Substitutions in a minibinder against a HicB family antitoxin

The target is the HicB family antitoxin of a Paenibacillus toxin-antitoxin system.

Target sequence: MEKDIDYYMSLPYTQRVNRVEDEDGAYFFAKIEELPGCHTDGNTAEEAIVELQQVMRDYLEVKLEMGASIPEPTGLPSGKFPLRLPKSLHAELQQMAAREEVSLNQLMVYILAKAAGSGSNEEAAALN

Starting binder sequence: SEEAKRVYRKLKQAFEEAGIHRKYLIALQMNFSDEQLAEMLKALEAGEVTAQDLEELAKRVMQ

Structure prediction before any mutation:
């Protein structure tokens, strides 16, 4: 099936709404996080979210009419990505993997999981 | 930014008052920077351009 407006409207895009206050008063701003420029505002959060649905349809129509690419909401990443290393580091990791009798991939997963689990996300959140 | 949101809201209001379809504002947002949109709002408020002038610009970028 061709990717039409109904296809995109069925995808699990992330809606965000927040209260905004500026020199003209308070209002609610609503957007689709994955679709830059797909937003609107309203006097209540509900009004903004309801209008956002129509705005999204118009946004998609413009994108399709112009032949522009349309971002889709992503689930979890595949777990695969290219990594480029300095040659000396690559050799060092190979030697470490050989000594531990594991594959290079297994060693790197272990190191990255340990680094990610050592609280780097907690430290970023705490610095908030 | 909050200024970009304010600019969008003001342009939206101007298009609504002029009876201009929101798709043209969407097209402007897709093709111009936040700074350029702010300049459009200033020109509109100063009476240097009309909402219809902005509609015509949007139609050209949608070509």
């Amino acid at each position: 099936m061709e990717k039409d407006i109904d296809y995109y409207m069925s995808l699990p895009y992330t809606q965000r709404v927040n209260r905004v206050e500026d020199e003209d008063g308070a209002y609610f701003f609503a957007k689709i996080e994955e679709l830059p420029g797909c937003h609107t505002d309203g006097n209540t959060a509900e009004e903004a979210i309801v209008e956002l649905q129509q705005v999204m349809r118009d946004y998609l129509e413009v994108k399709l009419e112009m032949g522009a690419s349309i971002p889709e909401p992503t689930g979890l990443p595949s777990g695969k990505f290219p990594l480029r290393l300095p040659k000396s580091l690559h050799a060092e990791l190979q030697q470490m993997a050989a000594r531990e009798e594991v594959s290079l991939n297994q060693l790197m997963v272990y190191i990255l999981a340990k680094a990610a689990g050592s609280g780097s996300n907690e430290e970023a959140a705490a610095l908030n | 930014s909050e200024e970009a949101k304010r600019v969008y809201r003001k342009l939206k209001q101007a298009f609504e008052e002029a009876g201009i379809h929101r798709k043209y504002l969407i097209a402007l947002q897709m093709n111009f920077s936040d700074e350029q949109l702010a300049e459009m709002l200033k020109a509109l408020e100063a009476g240097e351009v009309t909402a219809q002038d902005l509609e015509e610009l949007a139609k050209r970028v949608m070509q």

All structures and effects on binding described here are computed, so they are plausible estimates and not measurements.

1. Q: Assuming the variant with arginine 22 to leucine and isoleucine 26 to arginine were built, would it beat the starting binder? A: Probably not; it is predicted to fall far short, so the start remains the running best. In the binder's second helix, Arg22 forms a salt bridge with target Asp58, while Ile26 rests against target Asp58, Tyr59 and Val62. The variant cannot be placed reliably on the target. Losing the bridge or pushing a charge into a largely nonpolar patch could each be responsible.

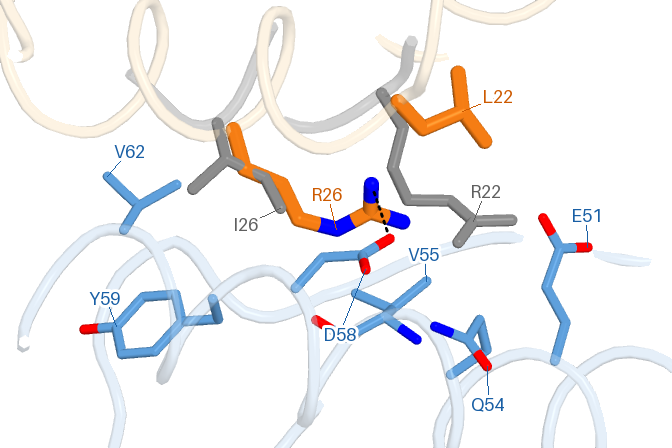
Arginine 22 to leucine and isoleucine 26 to arginine, with old side chains gray, new ones orange and target residues, including Asp58, Tyr59 and Val62, blue. Throughout, dashed lines are the polar contacts of just the one model drawn; the discussion ignores those that don't recur across predictions.

2. Q: Suppose glutamate 2 to asparagine were introduced into the binder. What would happen to its binding? A: It is predicted to improve, and the substitution is carried forward. In the first helix, Glu2 grazes target Glu21, and Asn2 grazes both Val20 and Glu21. Binder Arg6 and Tyr8 gain contacts with target Asp22 and Thr40, respectively. Removing a negative charge beside this acidic stretch of the target may relieve repulsion.

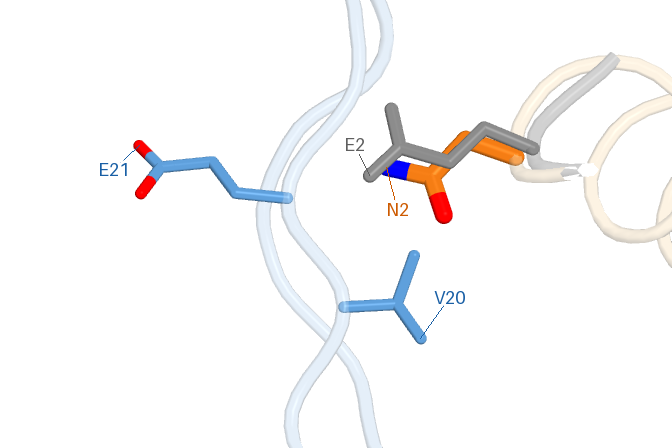
Glutamate 2 to asparagine, beside target Val20 and Glu21.

3. Q: Does the valine 61 to methionine variant bind the target less well than the running best? A: No, it is predicted to bind about as well, and Val61 stays. Either side chain, on the fourth helix, only brushes target Met66. Binder Met30 trades contact with target Tyr59 for Met66, with no apparent net benefit.

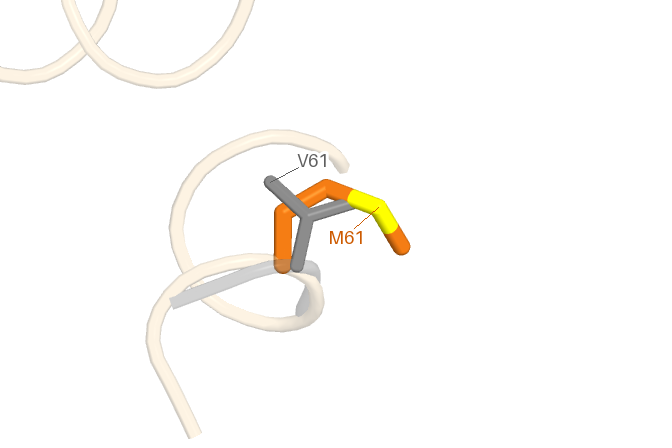
Valine 61 to methionine, with no target residue near enough to draw.

4. Q: Does methionine 62 to leucine bring about stronger binding than that of the running best? A: No; predicted binding is about level, and Met62 stays. Binder Met62 lies against target Val62, whereas leucine lies against target Met66. One nonpolar contact seems to replace another of similar worth.

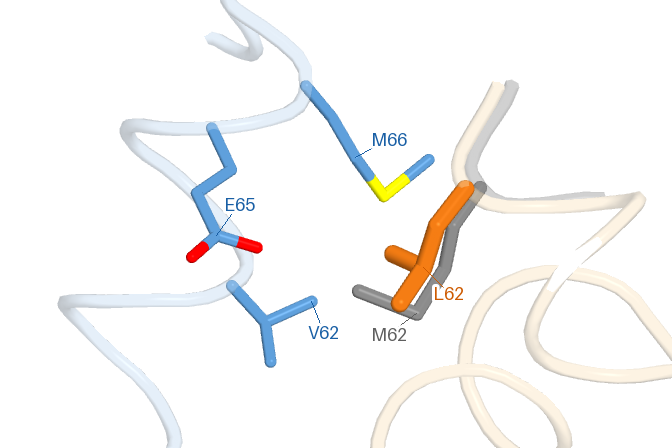
Methionine 62 to leucine, near target Val62, Glu65 and Met66.

5. Q: Would arginine 9 to glutamate with lysine 10 to tyrosine make the binder better? A: Probably not; it looks far worse in the prediction, and neither is kept. In the first helix, Arg9 leans on target Tyr27 and pairs with target Asp41, while Lys10 pairs with target Asp24. No dependable bound arrangement emerges for the variant. Removing two positive charges and adding a negative one likely suits this acidic surface poorly, though the two substitutions are not tested separately.

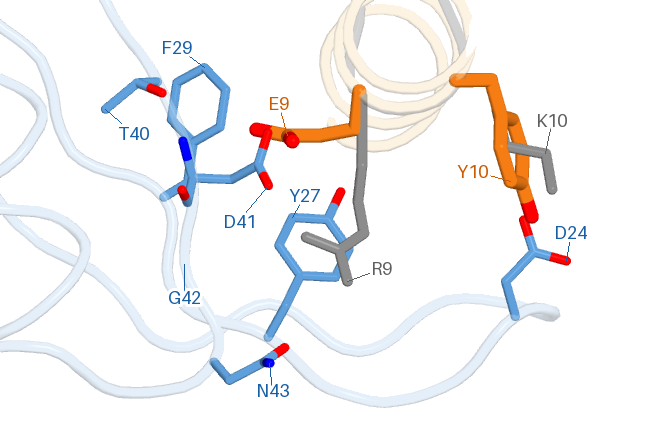
Arginine 9 to glutamate and lysine 10 to tyrosine, laid onto the earlier design's pose near target Asp24, Tyr27 and Asp41.

6. Q: Assuming the glutamine 29 to phenylalanine variant were built, would it beat the running best at binding the target? A: Probably not; they are predicted to be about even, and Gln29 stays. This second-helix glutamine hydrogen-bonds to target His39, which phenylalanine only skims. Binder Arg9 and Lys12 gain hydrogen bonds while Arg22 and Ile26 lose some packing, so the changes may cancel.

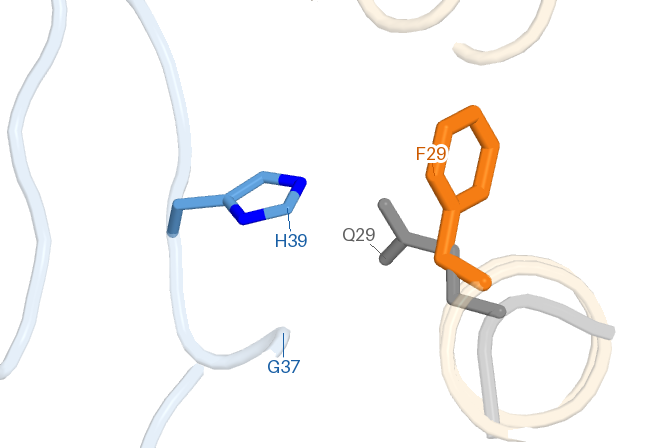
Glutamine 29 to phenylalanine, beside target Gly37 and His39.

7. Q: Suppose tyrosine 8 to isoleucine were introduced. What would happen to binding? A: It is predicted to weaken, so Tyr8 stays. From the first helix, tyrosine contacts target His39 and Thr40 and hydrogen-bonds to the His39 backbone. Isoleucine keeps only the packing against His39, although binder Lys12 and Gln29 gain hydrogen bonds. The lost contacts need not be the cause: isoleucine branches close to the backbone and may fit this helical site poorly.

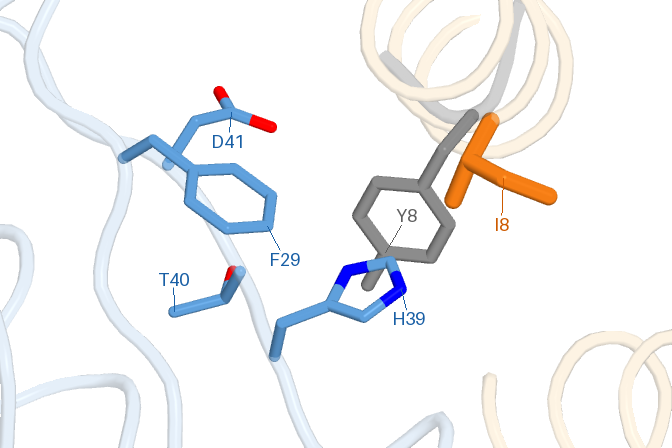
Tyrosine 8 to isoleucine, near target Phe29, His39 and Thr40.

8. Q: Does the variant with glutamine 29 to phenylalanine and methionine 30 to isoleucine bind less well than the running best? A: No, it is predicted to bind better, and both are carried forward. Binder Phe29 again gives up the hydrogen bond to target His39. Ile30 keeps methionine's contacts with target Tyr59 and Lys63 but not Val62, and binder Tyr8 and Lys12 gain hydrogen bonds to target Thr40. Since the phenylalanine alone makes little difference, Ile30 probably supplies the gain, by itself or with its neighbor, perhaps by fitting the target helix with a less flexible side chain.

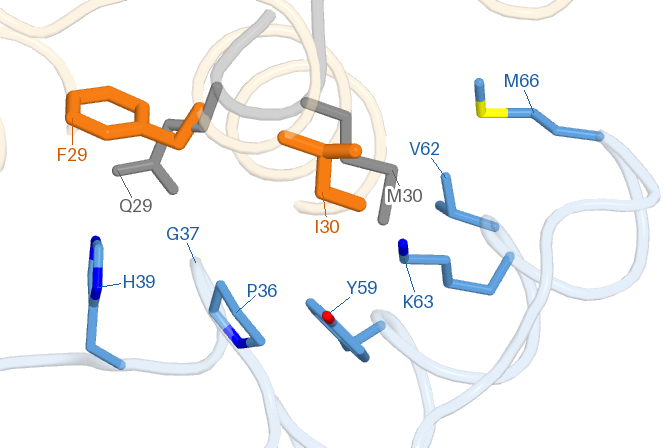
Glutamine 29 to phenylalanine and methionine 30 to isoleucine, near target His39, Tyr59, Val62 and Lys63.

9. Q: Does lysine 5 to isoleucine with arginine 6 to glutamate bring about stronger binding? A: No; computed binding roughly matches the running best, which stands. Ile5 keeps lysine's contact with target Phe29 and exchanges target Val20 for Tyr27. Glu6 loses arginine's salt bridges to target Glu23 and Asp24, and binder Lys10 loses its bridge too. These loop pairings may be worth little, or new packing may offset their loss.

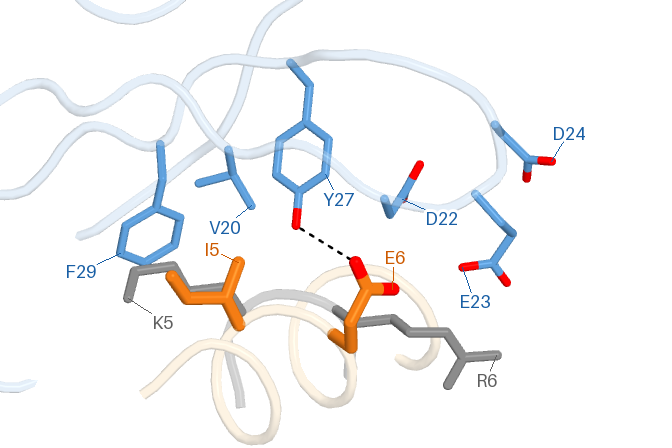
Lysine 5 to isoleucine and arginine 6 to glutamate, near target Glu23, Asp24, Tyr27 and Phe29.

10. Q: Would arginine 6 to asparagine make the binder better? A: Probably not; predicted binding looks unchanged, and Arg6 stays. Asparagine gives up the bridges to target Glu23 and Asp24, still meets Asp22 and hydrogen-bonds to Tyr27. This again suggests that position 6 can do without a positive charge.

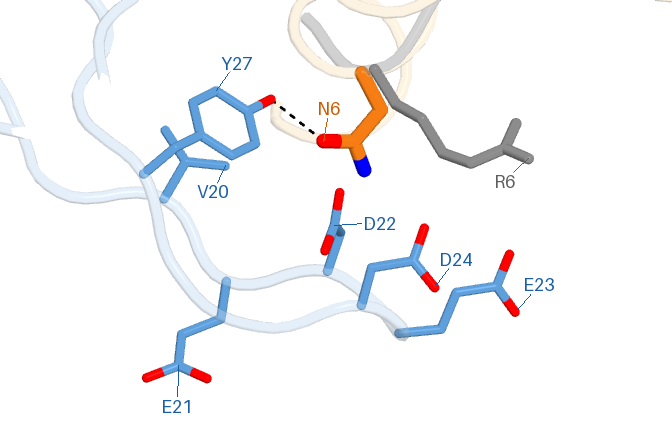
Arginine 6 to asparagine, near target Asp22, Glu23, Asp24 and Tyr27.

11. Q: Assuming valine 61 to methionine were built into the running best, now carrying Phe29 and Ile30, would it come out ahead? A: Probably not; the two are predicted to be about even, and Val61 stays. Both side chains still scarcely reach target Met66, so the extra length seems to add nothing.

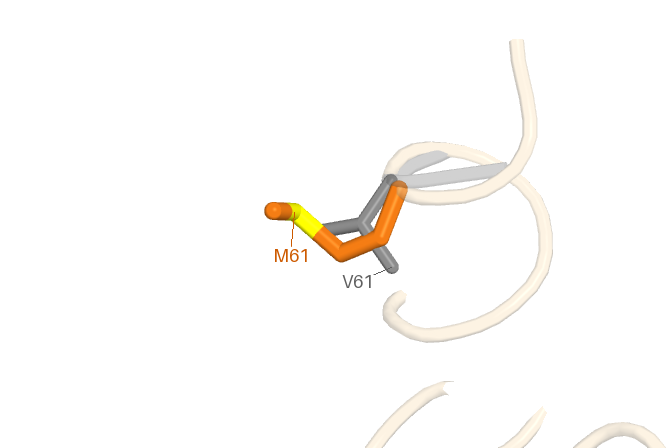
Valine 61 to methionine, with no target residue close enough to appear.

12. Q: Suppose lysine 5 to histidine and alanine 27 to leucine were introduced. What would happen to binding? A: It is expected to weaken, and neither is kept. His5 retains lysine's contacts with target Val20 and Phe29. On the second helix, Leu27 presses against target Val62, which alanine hardly reaches. Binder Met62 shifts from target Val62 to Glu65, and binder Tyr8 loses its hydrogen bond to target Thr40. Crowding by leucine or loss of lysine's charge could be responsible.

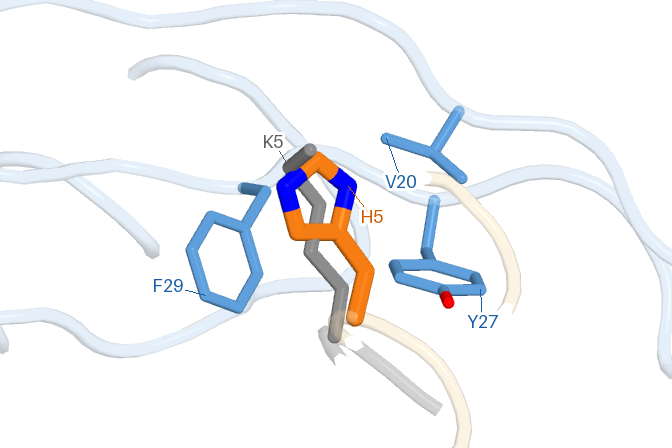
Lysine 5 to histidine, near target Val20, Tyr27 and Phe29.

13. Q: Does the histidine 21 to leucine variant bind less well than the running best? A: No, it is modelled as binding about as well, and His21 stays. This loop histidine just brushes target Asp58, and leucine makes no lasting contact. Binder Arg22 gains packing against target Asp58 and binder Lys23 bridges to target Glu65, without evident benefit.

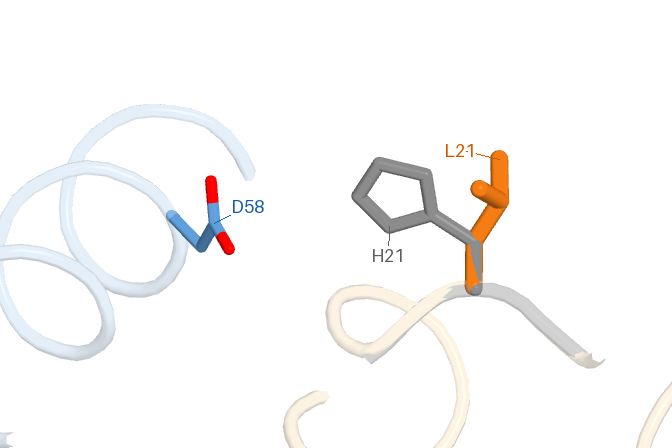
Histidine 21 to leucine, near target Asp58.

14. Q: Does tyrosine 8 to phenylalanine with arginine 22 to proline bring about stronger binding? A: No; predicted binding is about the same, and neither is kept. Phe8 preserves the ring's contacts with target Phe29, His39 and Thr40 but loses its hydrogen bonds. Pro22 gives up the packing against target Val55 and the bridge to Asp58. Unless the effects offset each other, neither the hydroxyl nor the bridge seems essential, which casts suspicion on Arg26 in the first variant.

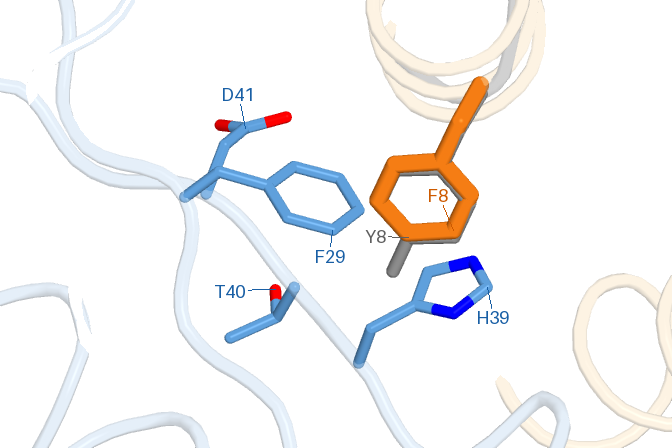
Tyrosine 8 to phenylalanine, near target Phe29, His39 and Thr40.

15. Q: Would asparagine 31 to tryptophan make the binder better? A: Probably not; predicted binding looks worse, and Asn31 stays. On the second helix, asparagine only grazes target Met66, while tryptophan settles against it. That added contact does not explain the decline, though the bulky ring may be hard to accommodate.

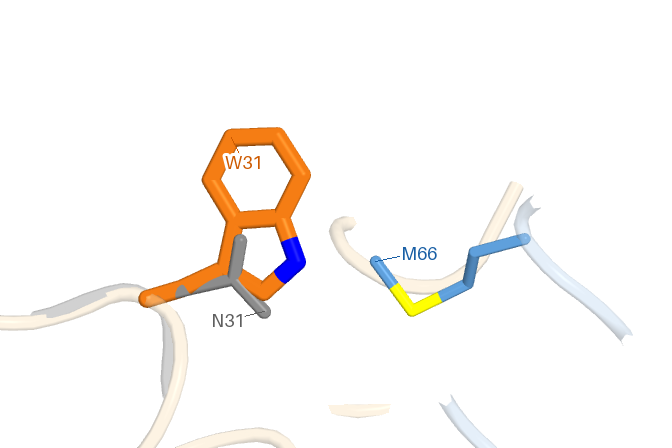
Asparagine 31 to tryptophan, beside target Met66.

16. Q: Assuming the tyrosine 8 to alanine variant were built, would it beat the running best at binding the target? A: Most likely, yes; it is predicted to bind better and is carried forward. Alanine loses tyrosine's hydrogen bonds and only skims target Phe29 and His39. The binder's own Phe29 gains contact with target Gly37, while binder Lys5, Lys10 and Lys12 lose interactions, so contacts alone do not explain the gain. Small, helix-favoring alanine may let the helix sit comfortably, where an aromatic ring is tolerated and branched isoleucine fits poorly.

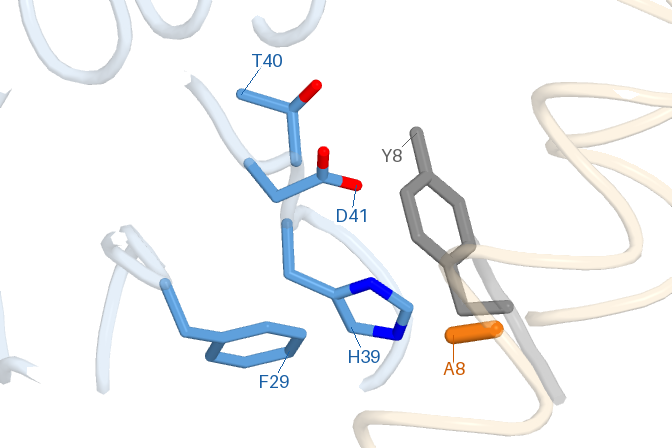
Tyrosine 8 to alanine, near target Phe29, His39 and Thr40.

The overall best design carries Asn2, Ala8, Phe29 and Ile30. It is predicted to bind far better than the start, with a confidently modelled interface.

Final sequence: SNEAKRVARKLKQAFEEAGIHRKYLIALFINFSDEQLAEMLKALEAGEVTAQDLEELAKRVMQ

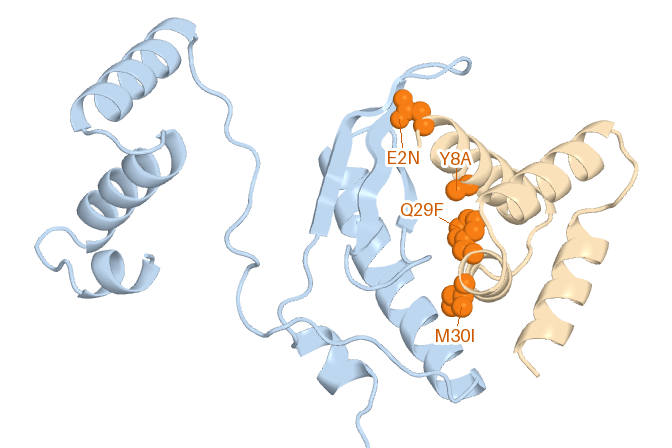
The whole final complex, with the target pale blue, the binder pale orange and side chains that differ from the start as orange spheres.

The predictions favor a first helix that offers positive side chains to the acidic target, with Arg9 pairing with target Asp41, and Lys12 with target Asp41 and Glu51. They also favor neutral asparagine at binder position 2 and small alanine at position 8. Against the target helix bearing Tyr59, Val62 and Met66, they favor nonpolar side chains, supplied by binder Ile26, Ile30 and methionine or leucine at 62, with binder Phe29 lying against target Gly37 and His39. Binder positions 6, 21 and 61 appear tolerant.

The predictions argue against isoleucine at binder position 8, tryptophan at 31, and His5 combined with Leu27. They disfavor most strongly Glu9 with Tyr10, which strips positive charge from the first helix, and Leu22 with Arg26, which puts a charge where a nonpolar side chain meets the target.